Substitutions in a minibinder against an alphaproteobacterial transpeptidase

Target, a transpeptidase from Alphaproteobacteria (possibly a single domain): MKKNIIEIFSKSKQLKWMGKIFPCNIGSGGITENKVEGDKCTPRGTYPLREIMYRHDRINKIHTKLKKRRIEKNFKWCDDPKDINYNKFLIGQYKASCENLWRKDNIYDLVVIIGYNDEPVIPYKGSAIFMHSEGSKKSHTKGCISLSVKHLIYIVENIEENTLVKII

Starting binder, the first baseline: NDDDDEEERRFAEALARLLQAYQNGNMSKKQFMAIIRAMLSDDDFPPDIRRFFRKILYDLERQ

Co-folded model of the target and the binder:
Amino acid sequence: MKKNIIEIFSKSKQLKWMGKIFPCNIGSGGITENKVEGDKCTPRGTYPLREIMYRHDRINKIHTKLKKRRIEKNFKWCDDPKDINYNKFLIGQYKASCENLWRKDNIYDLVVIIGYNDEPVIPYKGSAIFMHSEGSKKSHTKGCISLSVKHLIYIVENIEENTLVKII
Amino acid sequence: NDDDDEEERRFAEALARLLQAYQNGNMSKKQFMAIIRAMLSDDDFPPDIRRFFRKILYDLERQ
């Protein structure tokens, strides 16, 4: 079994890894090789996993080989496609459009940052591509990959630092 | 005015970075064209440079 590649099969909406199969959801626009900010598509390709972020008040303890960070109320992710900080993590007030990582719903209870469009960041190519937990309503995402928090915890607790995600 | 100049600068800088990615083979023609269309549709897009961006699309469509 290959521990170093997590496979996301967009047609079947399945995550396959280490002989296990977990249901998942992708962007409502489906999969694309030509992602543009706001298209609601999940980008085809193979990407590194950068770190996890999690709600310490909702998930007591996570053991992982990835860098981990507790989400605070002032954590943001810039999604303004022409901004110099596009597709970057920020803390505090910022004048360009950002999403808040501290949410009322549960979709960012556990977040794995996927290294899409981040070295270097290219304007309009897409932002905030995460593998994250499902909320109370199972539905398509805006481009991320979502799965149950139970399955996502299993994944992050068994991952290696060099594990990649391949979106097919 | 100063706000209009700032938005023109932001879009020009974004275009320069896009051109570099395309010329370096780091972006497909389809994606490059799709991004220029997205820039043209941005609510903040400055009208004074619209014709220049449309020219780029026209030239790419003819390749």

Every structure and binding outcome here comes from computational prediction, not measurement.

Round 1. Problem: What happens to predicted affinity when the binder takes alanine 14 to leucine, leucine 18 to phenylalanine and alanine 34 to isoleucine? Ala14 rests against target Pro123, Leu18 grazes Ile122 and Pro123, and Ala34 grazes Val36. Solution: Predicted affinity holds steady, and the baseline stays. Leu14 also reaches target Lys82, Ile34 meets Asn34 and Val36, and Phe18 remains peripheral. Binder Arg10 loses its salt bridge to target Asp80, so gains and losses may cancel.

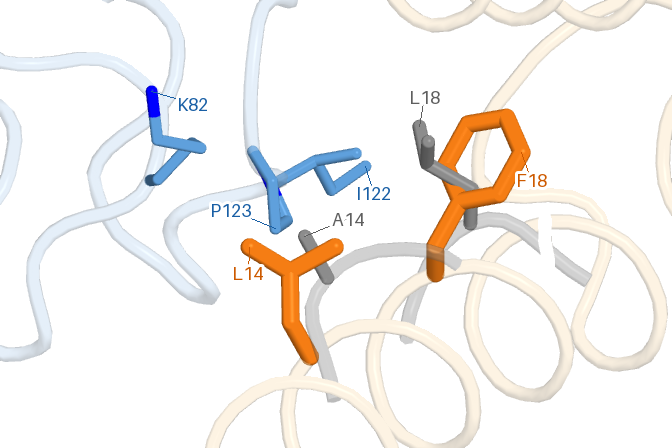
Alanine 14 to leucine and leucine 18 to phenylalanine near target Lys82, Ile122 and Pro123, with old side chains gray, new ones orange and target residues blue. In every panel, a dashed line is a polar contact in that particular model; the description keeps to bonds found in a majority of the models.

Round 2. Problem: Do leucine 18 to phenylalanine, alanine 34 to lysine and isoleucine 35 to glutamine together improve predicted affinity? Leu18 and Ala34 make only glancing contact, while Ile35, in helix 2, lies against target Val36, Tyr124 and Lys125. Solution: No, predicted affinity drops sharply, and the baseline stays. No reliable bound structure emerges. Since Phe18 is tolerated in round 1, suspicion falls on polar glutamine replacing a hydrophobic contact, or on the added charge near target Val36.

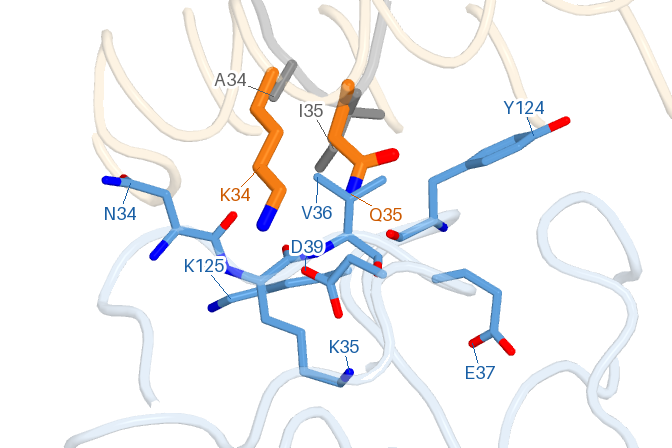
Isoleucine 35 to glutamine and alanine 34 to lysine, overlaid on the baseline pose near target Val36, Tyr124 and Lys125.

Round 3. Problem: Does combining glutamate 7 to aspartate, leucine 18 to arginine and alanine 34 to leucine strengthen the binder's modelled hold? The old residues brush target Lys82, the Ile122–Pro123 pair and Val36, respectively. Solution: No, modelled binding gets much weaker, and the variant is dropped. Its placement on the target is uncertain. A charged arginine beside nonpolar target Ile122 and Pro123 is a plausible cause, though untested alone.

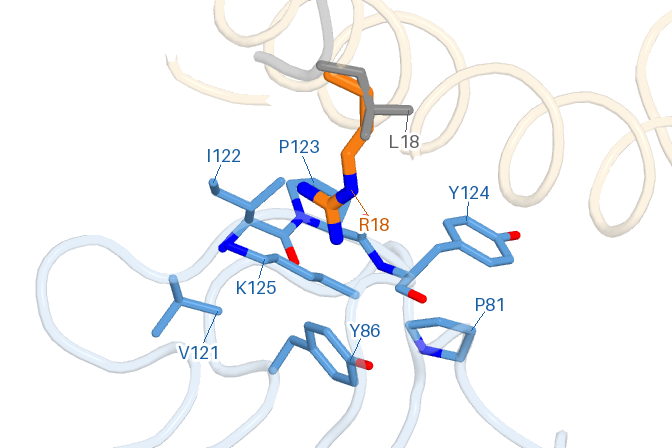
Leucine 18 to arginine, overlaid on the baseline pose near target Ile122 and Pro123.

Round 4. Problem: What happens to predicted affinity when lysine 30 to aspartate is introduced? Lys30, in helix 2, leans on target Asn34. Solution: Predicted affinity is essentially unchanged, so the baseline stands. The shorter Asp30 only skims target Asn34, and binder Ser28 loses its hydrogen bond to that residue. Tolerance of a reversed charge suggests that position 30 contributes little.

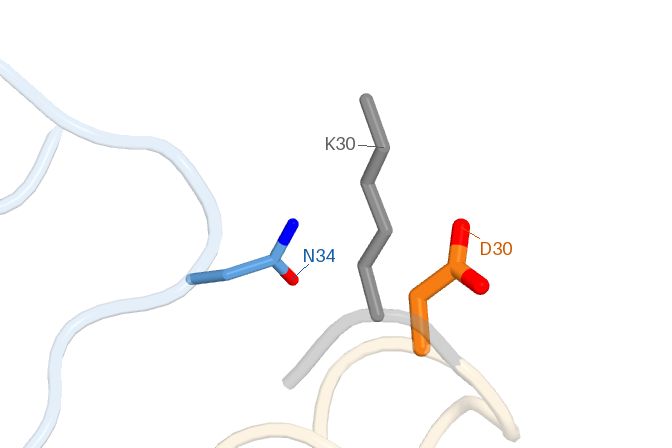
Lysine 30 to aspartate beside target Asn34.

Round 5. Problem: Can you tell whether glutamate 7 to tryptophan, arginine 17 to lysine and leucine 18 to threonine improve predicted affinity? Glu7 and Leu18 are marginal contacts, but Arg17 hydrogen-bonds to the backbone of target Val121 and lies against Pro123. Solution: No, predicted affinity drops, and none is kept. Trp7 finds no lasting partner, Lys17 merely brushes target Val121 and Ile122, and Thr18 meets Ile122. Lysine keeps the charge but not arginine's contacts, which may account for part of the loss.

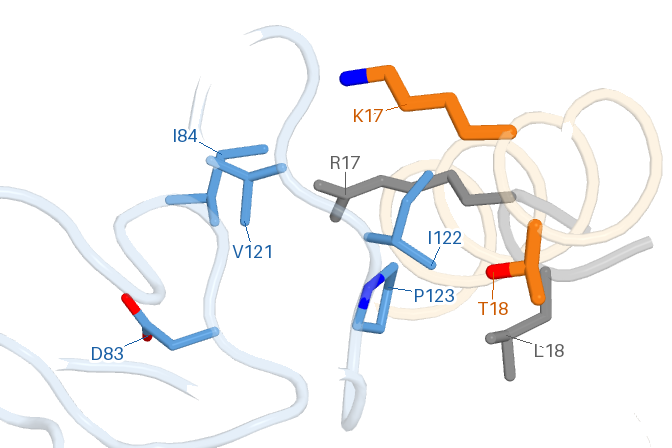
Arginine 17 to lysine and leucine 18 to threonine near target Val121, Ile122 and Pro123.

Round 6. Problem: Does lysine 30 to leucine strengthen predicted binding? The baseline's Lys30 rests on target Asn34. Solution: No, predicted binding stays roughly where it is, as does the baseline. Leu30 makes only slight contact with target Asn34. With positive, negative and nonpolar side chains faring alike, this position probably sits at the interface's rim.

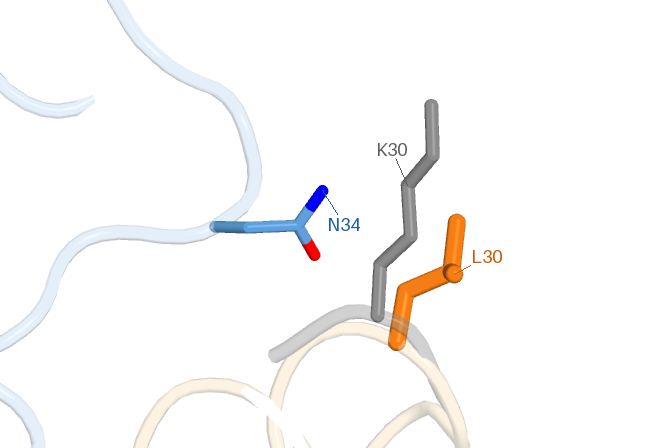
Lysine 30 to leucine beside target Asn34.

Round 7. Problem: What happens to computed affinity with arginine 17 to tyrosine? Arg17, in helix 1, touches target Pro123 and hydrogen-bonds to the Val121 backbone. Solution: Computed affinity holds steady, and the substitution is not kept. Tyr17 gives up those contacts and settles against target Pro120, while binder Arg10 trades its Asp80 salt bridge for contact with target Ile84. Aromatic rings pack well against proline, which may offset the losses.

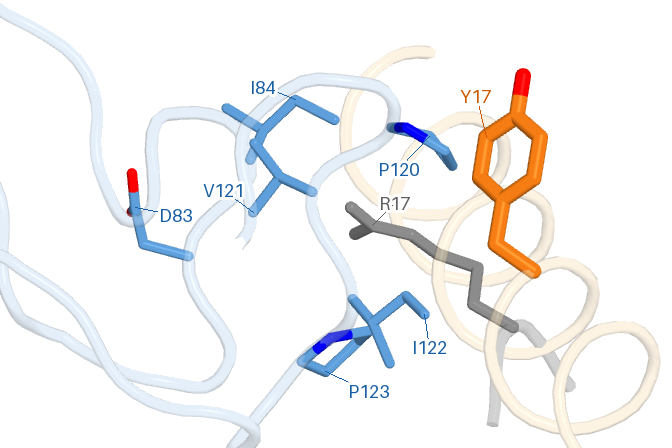
Arginine 17 to tyrosine near target Pro120, Val121 and Pro123.

Round 8. Problem: Is predicted affinity improved by arginine 17 to tyrosine, methionine 27 to tyrosine and isoleucine 35 to leucine? Arg17 contacts target Val121 and Pro123, Met27 reaches from a loop to Ile122, and Ile35 meets Val36, Tyr124 and Lys125. Solution: No, predicted affinity falls steeply, and the baseline stays. The complex cannot be modelled with confidence. Tyr17 alone is harmless, so a rigid ring at 27 or altered branching at 35 may spoil a close fit.

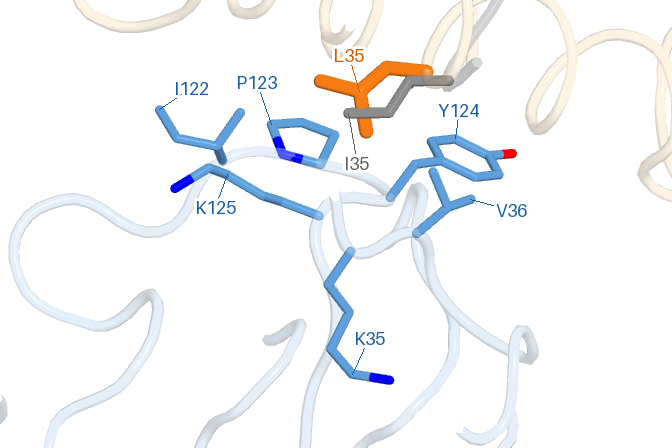
Isoleucine 35 to leucine near target Val36, Tyr124 and Lys125.

Round 9. Problem: Does leucine 18 to methionine tighten the binder's predicted grip? Leu18, in helix 1, only brushes target Ile122 and Pro123. Solution: No, predicted binding gets weaker, and leucine stays. Met18 presses against target Ile122, while binder Arg10 loses its Asp80 salt bridge. That bridge also disappears without penalty in rounds 1 and 7, so the contacts do not clearly explain the decline.

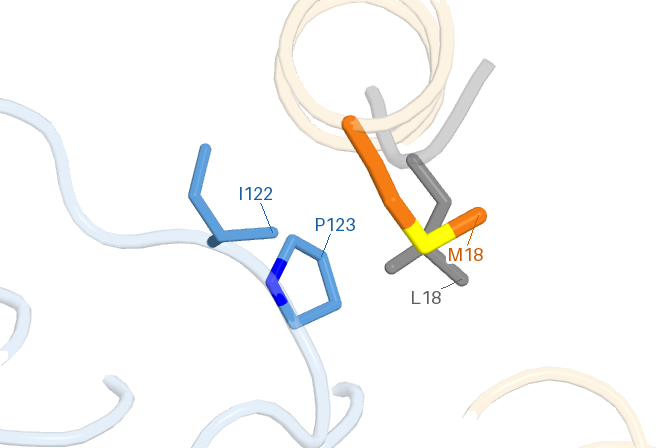
Leucine 18 to methionine beside target Ile122 and Pro123.

Round 10. Problem: What happens to predicted affinity when helix 2 takes alanine 38 to aspartate and methionine 39 to tryptophan? Ala38 grazes target Val36 and Tyr124, and Met39 lies against Tyr124. Solution: Predicted affinity falls sharply, and both are discarded. The model gives no dependable binding arrangement. A carboxylate may be costly on this hydrophobic patch, or tryptophan may be too bulky.

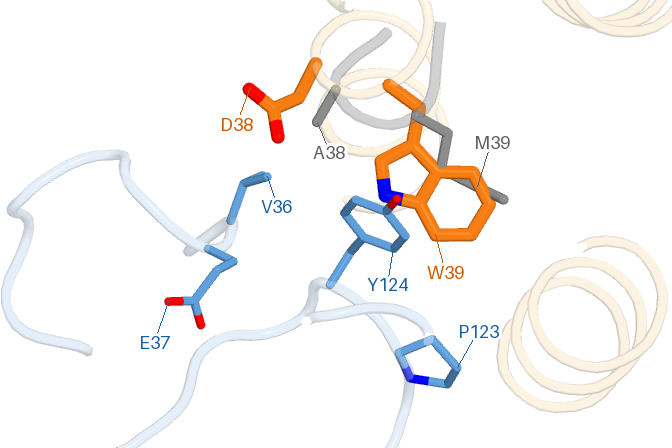
Methionine 39 to tryptophan and alanine 38 to aspartate, overlaid on the baseline pose near target Val36 and Tyr124.

Round 11. Problem: Would you expect phenylalanine 11 to tryptophan, alanine 34 to methionine and aspartate 42 to asparagine to improve affinity? Phe11 rests on target Lys82, Ala34 skims Val36, and Asp42 forms a salt bridge with Lys82 and a hydrogen bond with Tyr124. Solution: No, predicted affinity drops, and the baseline stands. Trp11 adds contact with target Tyr124, and Met34 meets Asn34 and Val36. Neutral Asn42 keeps only the hydrogen bond, and binder Asp44 also loses its bridge to target Lys82, although binder Glu7 gains one. Weaker charge pairing may outweigh the extra packing.

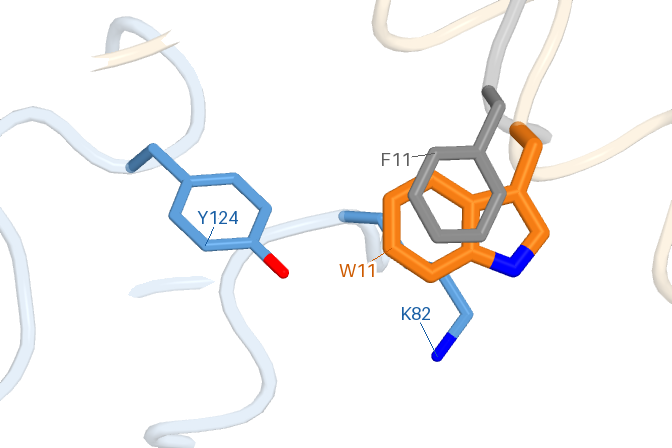
Phenylalanine 11 to tryptophan near target Lys82 and Tyr124.

Round 12. Problem: Does asparagine 26 to tyrosine strengthen modelled binding? Asn26, in the loop between helices 1 and 2, just reaches target Lys125. Solution: Yes, modelled binding strengthens, and this variant becomes the baseline. Tyr26 lies against target Pro120, and the ring-on-proline contact is the likely benefit. Binder Arg17 also shifts its hydrogen bond from the backbone of target Val121 to that of Lys82 and gains contact with Ile84.

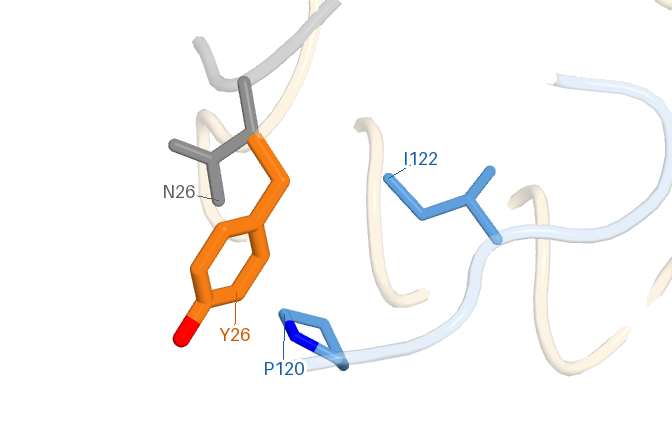
Asparagine 26 to tyrosine near target Pro120 and Ile122.

Round 13. Problem: What happens to predicted affinity with arginine 17 to glutamine and aspartate 42 to leucine? Arg17 now hydrogen-bonds to the backbone of target Lys82 and touches Ile84 and Pro123, while Asp42 hydrogen-bonds to Tyr124. Solution: Predicted affinity falls a long way, and the Tyr26 baseline stays. No trustworthy complex is obtained. Leucine cannot keep the hydrogen bond at 42, and glutamine lacks the reach of arginine or the ring of tyrosine; either could matter.

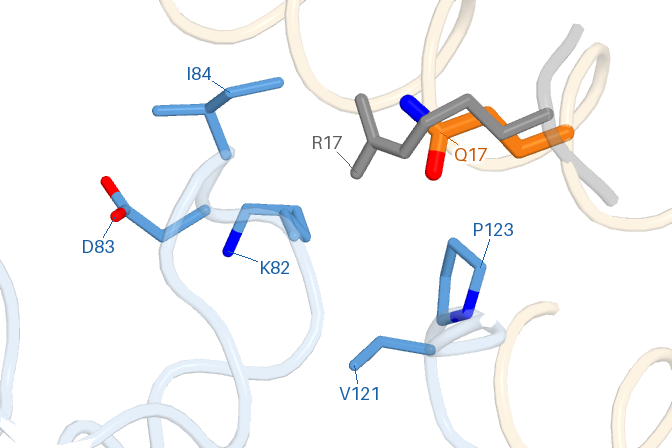
Arginine 17 to glutamine near target Lys82, Ile84 and Pro123.

Round 14. Problem: Do lysine 30 to aspartate, isoleucine 36 to leucine and tyrosine 58 to serine improve predicted affinity? Lys30 now only grazes target Asn34, and neither Ile36 in helix 2 nor Tyr58 in helix 3 consistently touches the target. Solution: Yes, predicted affinity improves, and all three join the baseline. Asp30 still grazes target Asn34, while Leu36 and Ser58 have no stable contact. The contacts leave the gain unexplained. Asp30 alone is neutral in round 4, so an effect on the binder's own fold is possible.

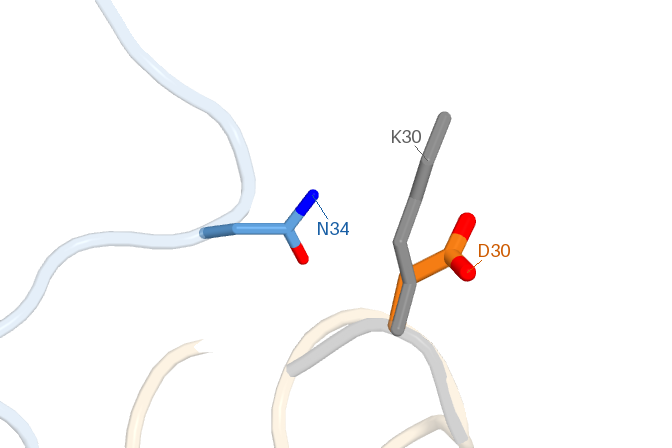
Lysine 30 to aspartate next to target Asn34.

Round 15. Problem: Does the binder's predicted hold strengthen with arginine 17 to histidine, leucine 18 to phenylalanine and methionine 39 to glutamine? Arg17 contacts target Lys82, Ile84 and Pro123, Leu18 brushes Ile122 and Pro123, and Met39 rests on Tyr124. Solution: No, predicted binding gets far weaker, and the baseline is unchanged. The binder cannot be placed reliably. Histidine may be too short to replace arginine, and polar glutamine may be a poor partner for the ring of target Tyr124.

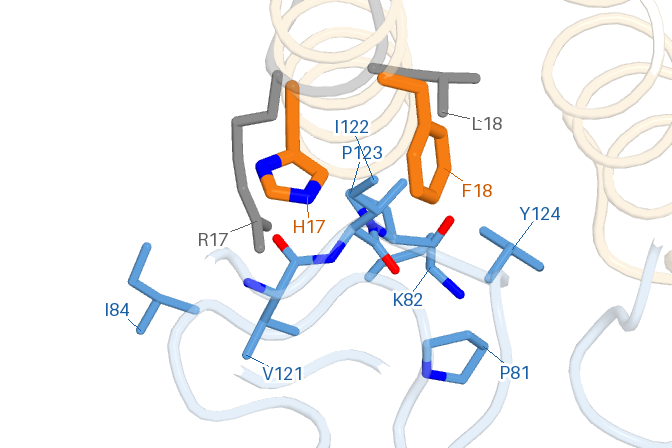
Arginine 17 to histidine and leucine 18 to phenylalanine, overlaid on the baseline pose near target Lys82, Ile84 and Pro123.

Round 16. Problem: What happens to predicted affinity with leucine 18 to valine and phenylalanine 32 to methionine? Leu18 skims target Ile122 and Pro123, and Phe32, in helix 2, has no regular target partner. Solution: Predicted affinity rises, and both are kept. Val18 sits against target Pro123, while Met32 stays off the interface. Compact valine may fit the proline better, or Met32 may adjust the binder's internal packing; their effects are not separated.

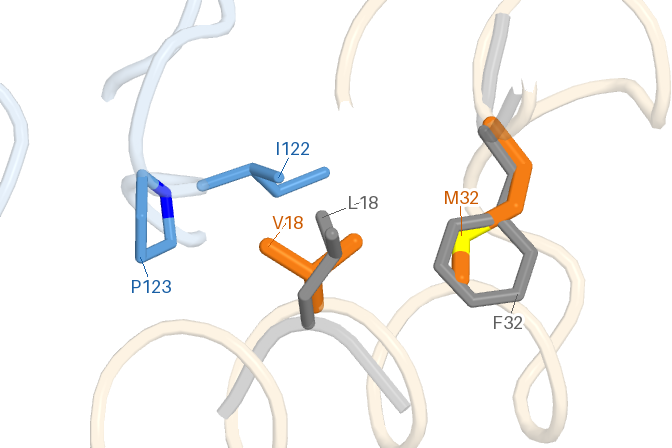
Leucine 18 to valine and phenylalanine 32 to methionine, with target Ile122 and Pro123.

The best design overall is that of round 16, carrying Val18, Tyr26, Asp30, Met32, Leu36 and Ser58. It has a confidently modelled interface and is predicted to bind far better than the start.

Final binder: NDDDDEEERRFAEALARVLQAYQNGYMSKDQMMAILRAMLSDDDFPPDIRRFFRKILSDLERQ

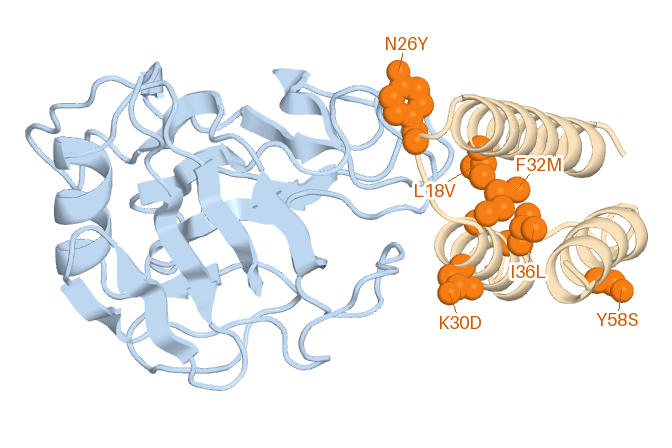
The final complex, with the target pale blue, the binder pale orange and side chains that differ from the start as orange spheres.

The predictions favor nonpolar cover for the target loop from Pro120 to Lys125. Binder Tyr26 on target Pro120 is the only gain traced to a single substitution. Binder Ala21 and Met27 meet target Ile122; Ala14, Arg17 and Val18 meet Pro123; and Ile35 and Met39 meet Tyr124. Nearby, binder Ala38 touches target Val36, and Gln31 supplies hydrogen bonds to Asn34 and the Lys35 backbone.

Around target Lys82, the predictions favor keeping binder Phe11 for packing and acidic Asp42, which pairs with that lysine and hydrogen-bonds to Tyr124. Binder Arg10 bridges to target Asp80, though that link appears dispensable. Position 17 accepts arginine or tyrosine, and position 30 tolerates varied chemistry.

The predictions argue against methionine at binder position 18. Polar or charged replacements at 18, 35, 38 and 39, larger rings at 27 or 39, and removal of the acid at 42 also look risky, although that evidence comes only from combined substitutions.